User: The target is the bacterial cell shape determination protein CcmA: MDRDDKIDSIIGKSTVINGDIKVDGATKIDGTVEGNITAKDSLIVGRDAVVKGTIVCKSAIIGGQVQGNVTAHEIVELQSGARVAGDIVCKGIIIKDGVFFEGNCRMSQKTKEKQEK
The starting binder is this nanobody: QVQLQESGGGLVQPGSSLRLSCAASGFTFSDYSMHWVRQAPGKGPEWVSSIGSKGDYINYATSVKGRFSISRDNPSKTLYLQMNSLRPEDSAVYYCAANKASIYMYGGSNSGYRGQGTQVTVSS

The two are predicted to dock like this:
């Protein structure tokens, strides 16, 4: 998962947040968030996590439940057991076996490796 | 050598039906989840529907739910998409895609297997 990446914020399994979250760095959510999440870097929605609201991030790995729209500037990965209800916009999507997705997914045409400066 | 070959597209009027087929070879079809993705001119690819390797975990994009039906026949290594009540906004090249348990559905150099596509044009 995170090889050398630093997680800047962790929302623990017992935590319920009602409100919007803005984080500049990588964020892991294991609890419940009711509100909008803006992360400038990667977002991990853990297997037991529930997010109700809009997510805007660089990349997402979703193992839990998301009710709302997801906009990622790069890759969205839906892990086995994930449940997403809402629309996804991203450059590329990985859907593993055993995902439940109800919504539309629109992808960018050019999701090639970043070789530009 | 993996091959996915879509067929069954065409030019039809709004309200028509079409059935797309995707013939697979070169891999163990029954181990792969299968997907339909479409791409209209000037737009990014749009996910349409997915079906698990055993014919389970069927999912549809909201834009097609109730009108399209995905199915697979593992003995004949064929994926299907029944498209009813076709609309002009359904016009696109339709691609089938195959992914295994650790899966890339679509996205640049990380894509799984994808066919050459079949054109569907719904014109009023």
């Amino acid at each position: 998962m995170d090889r050398d990446d630093k997680i800047d914020s962790i929302i623990g399994k017992s935590t319920v947040i009602n409100g919007d979250i803005k984080v500049d760095g990588a964020t892991k959510i294991d609890g419940t968030v009711e509100g909008n999440i803006t992360a400038k870097d990667s977002l991990i929605v853990g297997r037991d996590a529930v997010v109700k609201g809009t997510i805007v991030c660089k990349s997402a790995i979703i193992g839990g439940q998301v009710q709302g729209n997801v906009t990622a500037h790069e890759i969205v990965e839906l892990q086995s057991g994930a449940r997403v209800a809402g629309d996804i916009v991203c450059k590329g999507i990985i859907i593993k076996d055993g995902v439940f997705f109800e919504g539309n997914c629109r992808m960018s045409q050019k999701t090639k490796e970043k070789q530009e400066k | 050598q993996v091959q996915l070959q879509e067929s069954g597209g065409g030019l039809v009027q709004p309200g028509s039906s079409l059935r797309l087929s995707c013939a697979a070879s070169g891999f163990t079809f029954s181990d792969y989840s299968m997907h339909w993705v479409r791409q209209a001119p000037g737009k990014g690819p749009e996910w349409v529907s997915s079906i698990g390797s055993k014919g389970d975990y069927i999912n549809y994009a909201t834009s097609v739910k109730g009108r399209f039906s995905i199915s697979r026949d593992n003995p004949s290594k064929t994926l299907y998409l029944q498209m009813n009540s076709l609309r002009p906004e359904d016009s696109a090249v339709y691609y089938c895609a195959a992914n295994k348990a650790s899966i890339y559905m679509y996205g640049g150099s990380n894509s799984g297997y994808r066919g050459q596509g079949t054109q569907v044009t719904v014109s009023s």
Where do they meet?

Model: The nanobody lies along strands and loops in the target's C-terminal region. Numbering is sequential along each chain, with no antibody scheme. Binder framework residues P45, W47 and T62 form backbone hydrogen bonds with target M107, C105 and G103, respectively. CDR2 meets target G98, V99 and F101, while CDR3 reaches K96 and M107. All structures and binding effects here are computed, not measured.

User: Taking that design as the template, what does the binder substitution Y57R do?

Model: Y57R ranks about level with the template, which stays as it is. In CDR2, the tyrosine rests against target G98, whereas arginine leans on the neighbouring D97. One contact appears to compensate for the other.

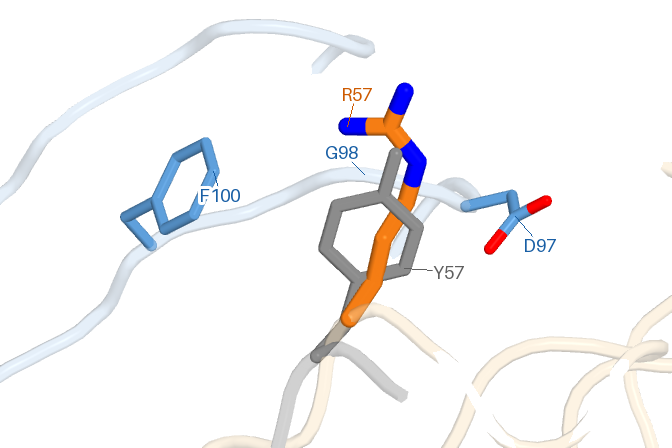
Y57R is shown with the old side chain gray, the new one orange and target D97, G98 and F100 blue. Dashes in these pictures mark polar contacts in a single prediction; the discussion ignores those that don't recur across predictions.

User: What about N59F with Y106N?

Model: The pair brings a large predicted loss. In the template, CDR2's N59 hydrogen-bonds to the backbone of target V99 and F101, and CDR3's Y106 lies against target M107. The mutant cannot be placed reliably. Phenylalanine lacks the hydrogen-bonding amide, and asparagine offers methionine less nonpolar surface, so either substitution could be responsible.

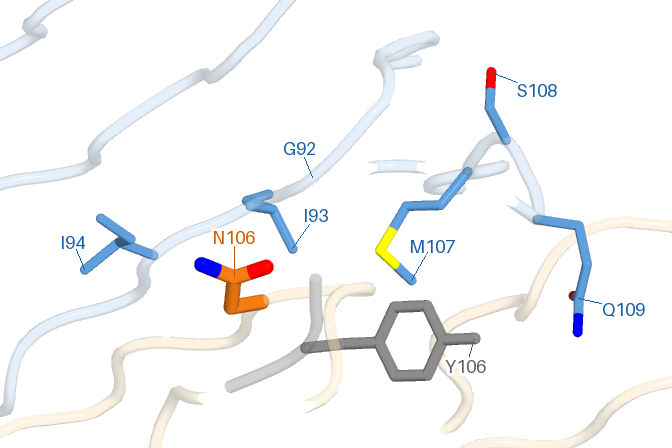
Y106N is overlaid on the template's pose, beside target G92, I93, I94, M107, S108 and Q109.

User: And N59D alone?

Model: N59D ranks far lower, with no dependable pose. Aspartate is about the size of asparagine, but its charged side chain cannot donate a hydrogen bond. That probably disrupts the links to the backbone of target V99 and F101. N59 stays.

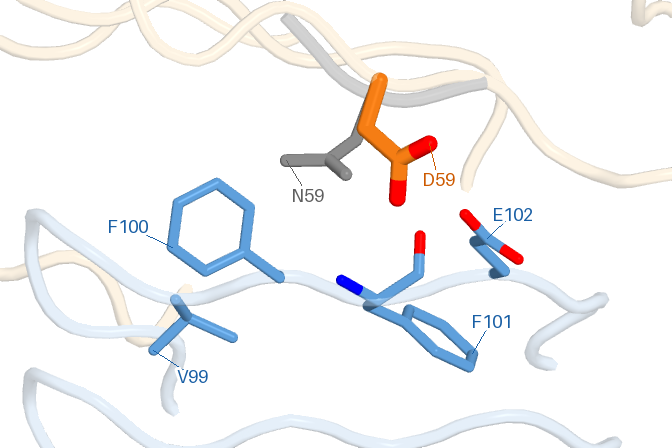
N59D is overlaid on the template's pose, near target V99, F100, F101 and E102.

User: How does Y57L fare?

Model: Y57L is predicted to impair binding and is dropped. Its pose is uncertain, so nothing clearly replaces the ring's contact with target G98. Since arginine is tolerated, the position may need reach or a polar tip, both of which leucine lacks.

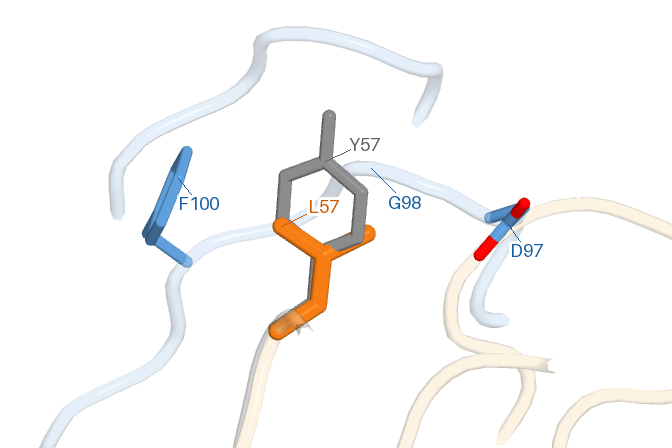
Y57L is set on the template's pose with target D97, G98 and F100.

User: What happens with I103T in CDR3?

Model: I103T gives a predicted gain and becomes the template. Isoleucine presses against target K96, while the smaller, polar threonine has no lasting contact with the target. Removing a hydrophobic group from beside the lysine may help, though no new contact accounts for the gain.

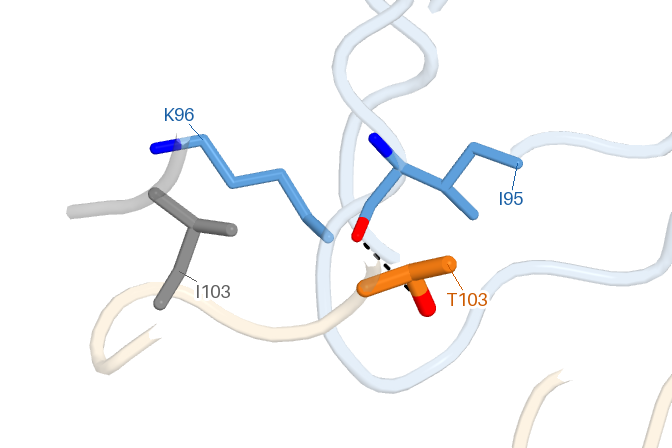
I103T appears near target I95 and K96, with the previous binder overlaid on the new pose.

User: And G112N?

Model: G112N leaves predicted binding essentially unchanged and is not kept. Neither residue at this CDR3 position engages the target consistently, which fits the neutral result.

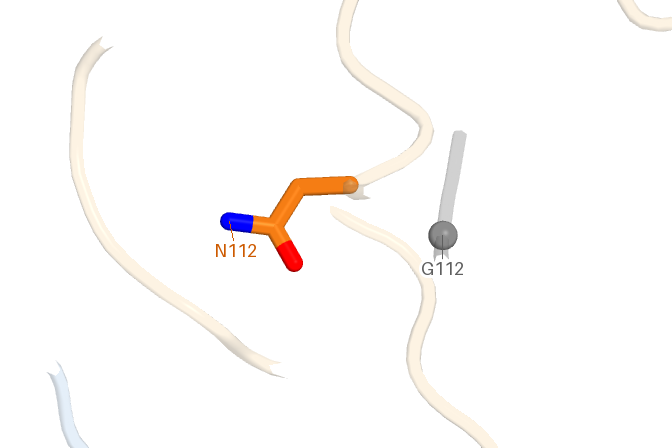
G112N is shown with no target residue close enough to draw.

User: What does T103L do?

Model: T103L ranks about the same, so T103 remains. Leucine just grazes target I93, where threonine has no regular partner. Hydrophobicity alone therefore seems not to be the original isoleucine's drawback; its shape or its placement against K96 may matter more.

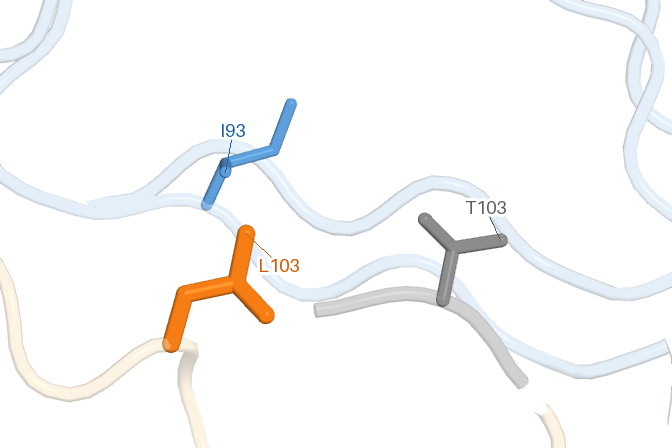
T103L appears beside target I93, with the previous binder overlaid on the new pose.

User: How about S53R in CDR2?

Model: S53R is predicted to improve binding. Serine only brushes target D97, but the longer, positively charged arginine forms a salt bridge with it, the likely source of the gain. The template now carries S53R and I103T.

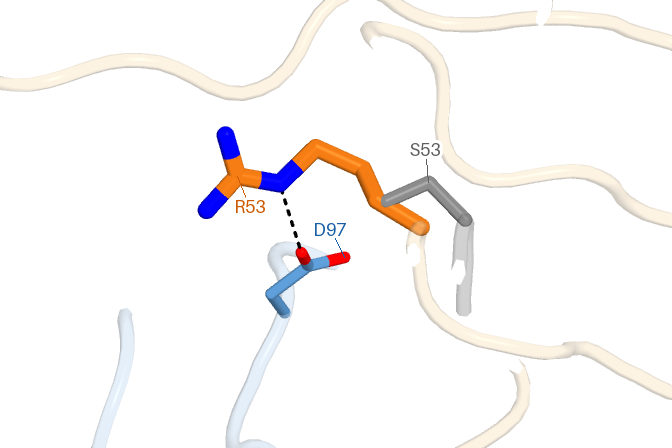
S53R is shown with target D97.

User: What comes of G107V?

Model: G107V ranks lower and is discarded. Neither glycine nor valine holds a target contact at this CDR3 position, and the mutant adds packing between binder E46 and target R106, so the contacts do not explain the loss. Valine may restrict a loop shape that glycine allows.

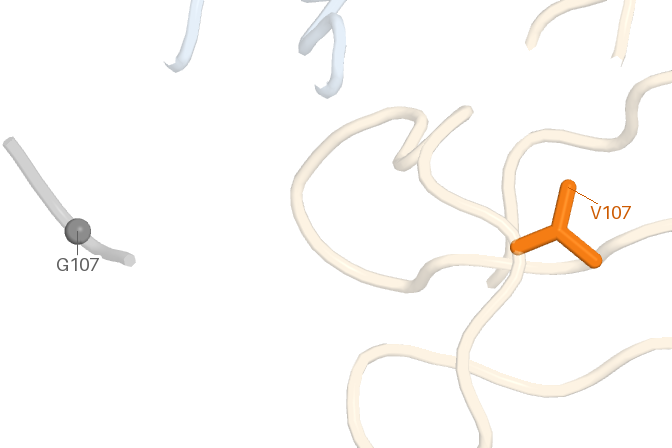
G107V is shown with the previous binder overlaid on the new pose and no target residue within drawing range.

User: And A101S, also in CDR3?

Model: A101S produces a predicted loss, leaving the template unchanged. Neither side chain stays in touch with the target, yet the pose shifts. Binder R53 loses its salt bridge to D97, N59 loses its hydrogen bond to the F101 backbone, and framework K43 approaches the similarly charged target R106. The cost appears to be indirect.

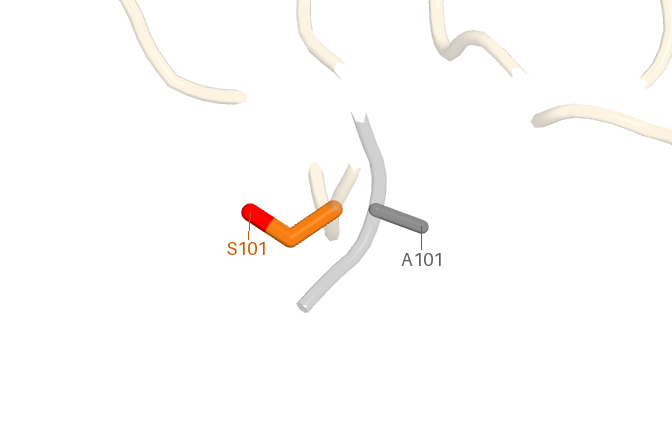
A101S is shown with the previous binder overlaid on the new pose and no target residue near enough to draw.

User: What if M105Y accompanies G107V?

Model: This mutant ranks lower and is set aside. Neither CDR3 position has a stable target contact in the template. In the shifted pose, Y105 skims target I93, I94 and I95, and V107 makes a backbone hydrogen bond with I93. Binder K43 again nears target R106, and that repulsion may offset the new contacts. G107V also loses alone, so M105Y cannot be singled out.

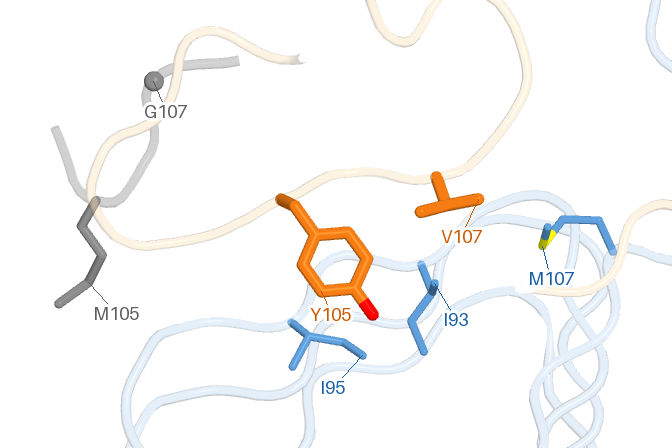
M105Y and G107V appear with target I93, I95 and M107, with the previous binder overlaid on the new pose.

User: What does K54D do?

Model: K54D is predicted to impair binding severely, so K54 stays. This CDR2 lysine has no persistent target contact, and the mutant has no trustworthy pose, so contacts offer no explanation. Possibly, reversing the charge next to R53 makes the loop less suited to the acidic target D97.

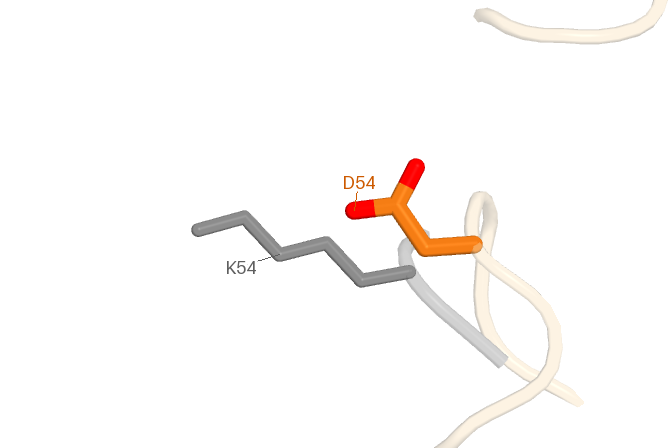
K54D is shown with no target residue close enough to draw.

User: How does Y57D with G107V compare?

Model: Together they rank far below the template and are dropped. Binder Y57 rests on target D97 and G98 in the current template, while G107 has no regular partner; the mutant's placement is unresolved. Aspartate would remove the ring and could repel D97, but G107V carries its own penalty.

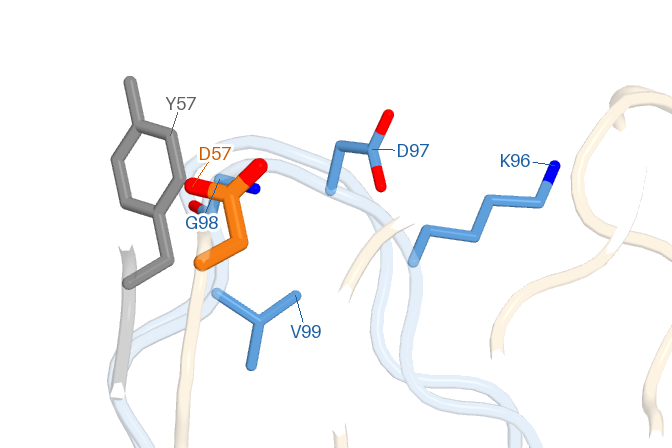
Y57D is shown with target K96, D97, G98 and V99.

User: And Y57D with N99Q?

Model: The result is another large predicted loss, and the template stands. Y57's packing on target D97 and G98 gives way to an uncertain pose, while CDR3's N99 has no firm contact to lose. Y57D is the shared suspect in these two mutants, although neither isolates it.

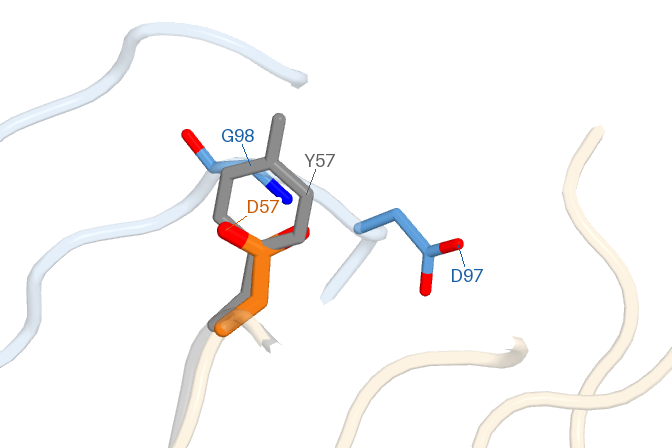
Y57D is overlaid on the template's pose beside target D97 and G98.

User: What about N99Q with A101S?

Model: This combination ranks higher and becomes the template. Neither original residue contacts the target steadily. Glutamine, one methylene longer than asparagine, now lies against target I94 and hydrogen-bonds to the I95 backbone, while S101 lightly touches I94 and K96. Since A101S alone loses on the same template, adding N99Q makes the difference, probably through its reach. Whether Q99 needs S101 is unknown.

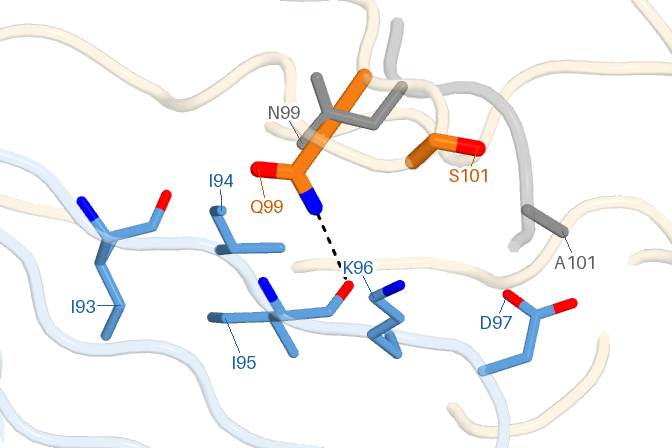
N99Q and A101S are shown with target I93, I94, I95, K96 and D97.

User: Which design is best overall?

Model: The design carrying S53R, N99Q, A101S and I103T ranks far higher than the start, with moderate confidence in its predicted interface. Its sequence is: QVQLQESGGGLVQPGSSLRLSCAASGFTFSDYSMHWVRQAPGKGPEWVSSIGRKGDYINYATSVKGRFSISRDNPSKTLYLQMNSLRPEDSAVYYCAAQKSSTYMYGGSNSGYRGQGTQVTVSS

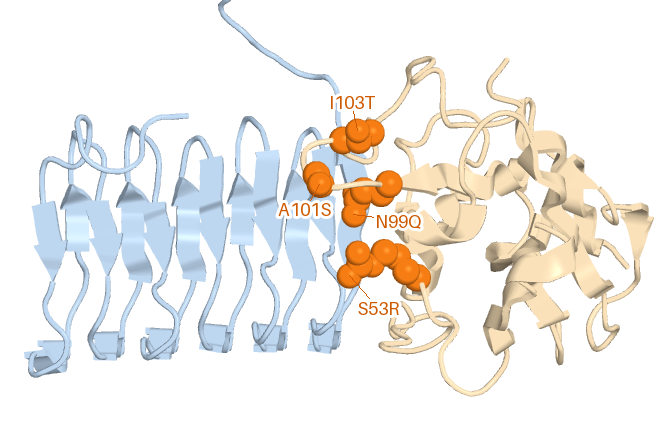
The final complex shows the target in pale blue, the binder in pale orange and the side chains that differ from the start as orange spheres.

User: What does this target want from a binder?

Model: The predictions favor a binder that hydrogen-bonds to the target's exposed backbone and covers the nonpolar side chains nearby. Framework P45, W47 and T62 pair with that backbone, and W47's ring covers target I95, F101 and C105, though no mutant probes these positions.

In CDR2, the preference is for arginine at 53 to meet target D97, asparagine at 59 for the V99 and F101 backbone, and a long side chain with a polar end, tyrosine or arginine, at 57. In CDR3, it is for Q99, alongside S101, to reach target I94 and I95. Binder Y104 and M105 cover the patch of target I75, I93, I94 and I95, and position 103 does better with threonine or leucine than isoleucine.

The predictions argue against aspartate at binder positions 54, 59 and probably 57, leucine at 57, valine at 107, and A101S without N99Q. Even residues with no steady target contact call for care, since their charge or shape may influence how the whole nanobody sits.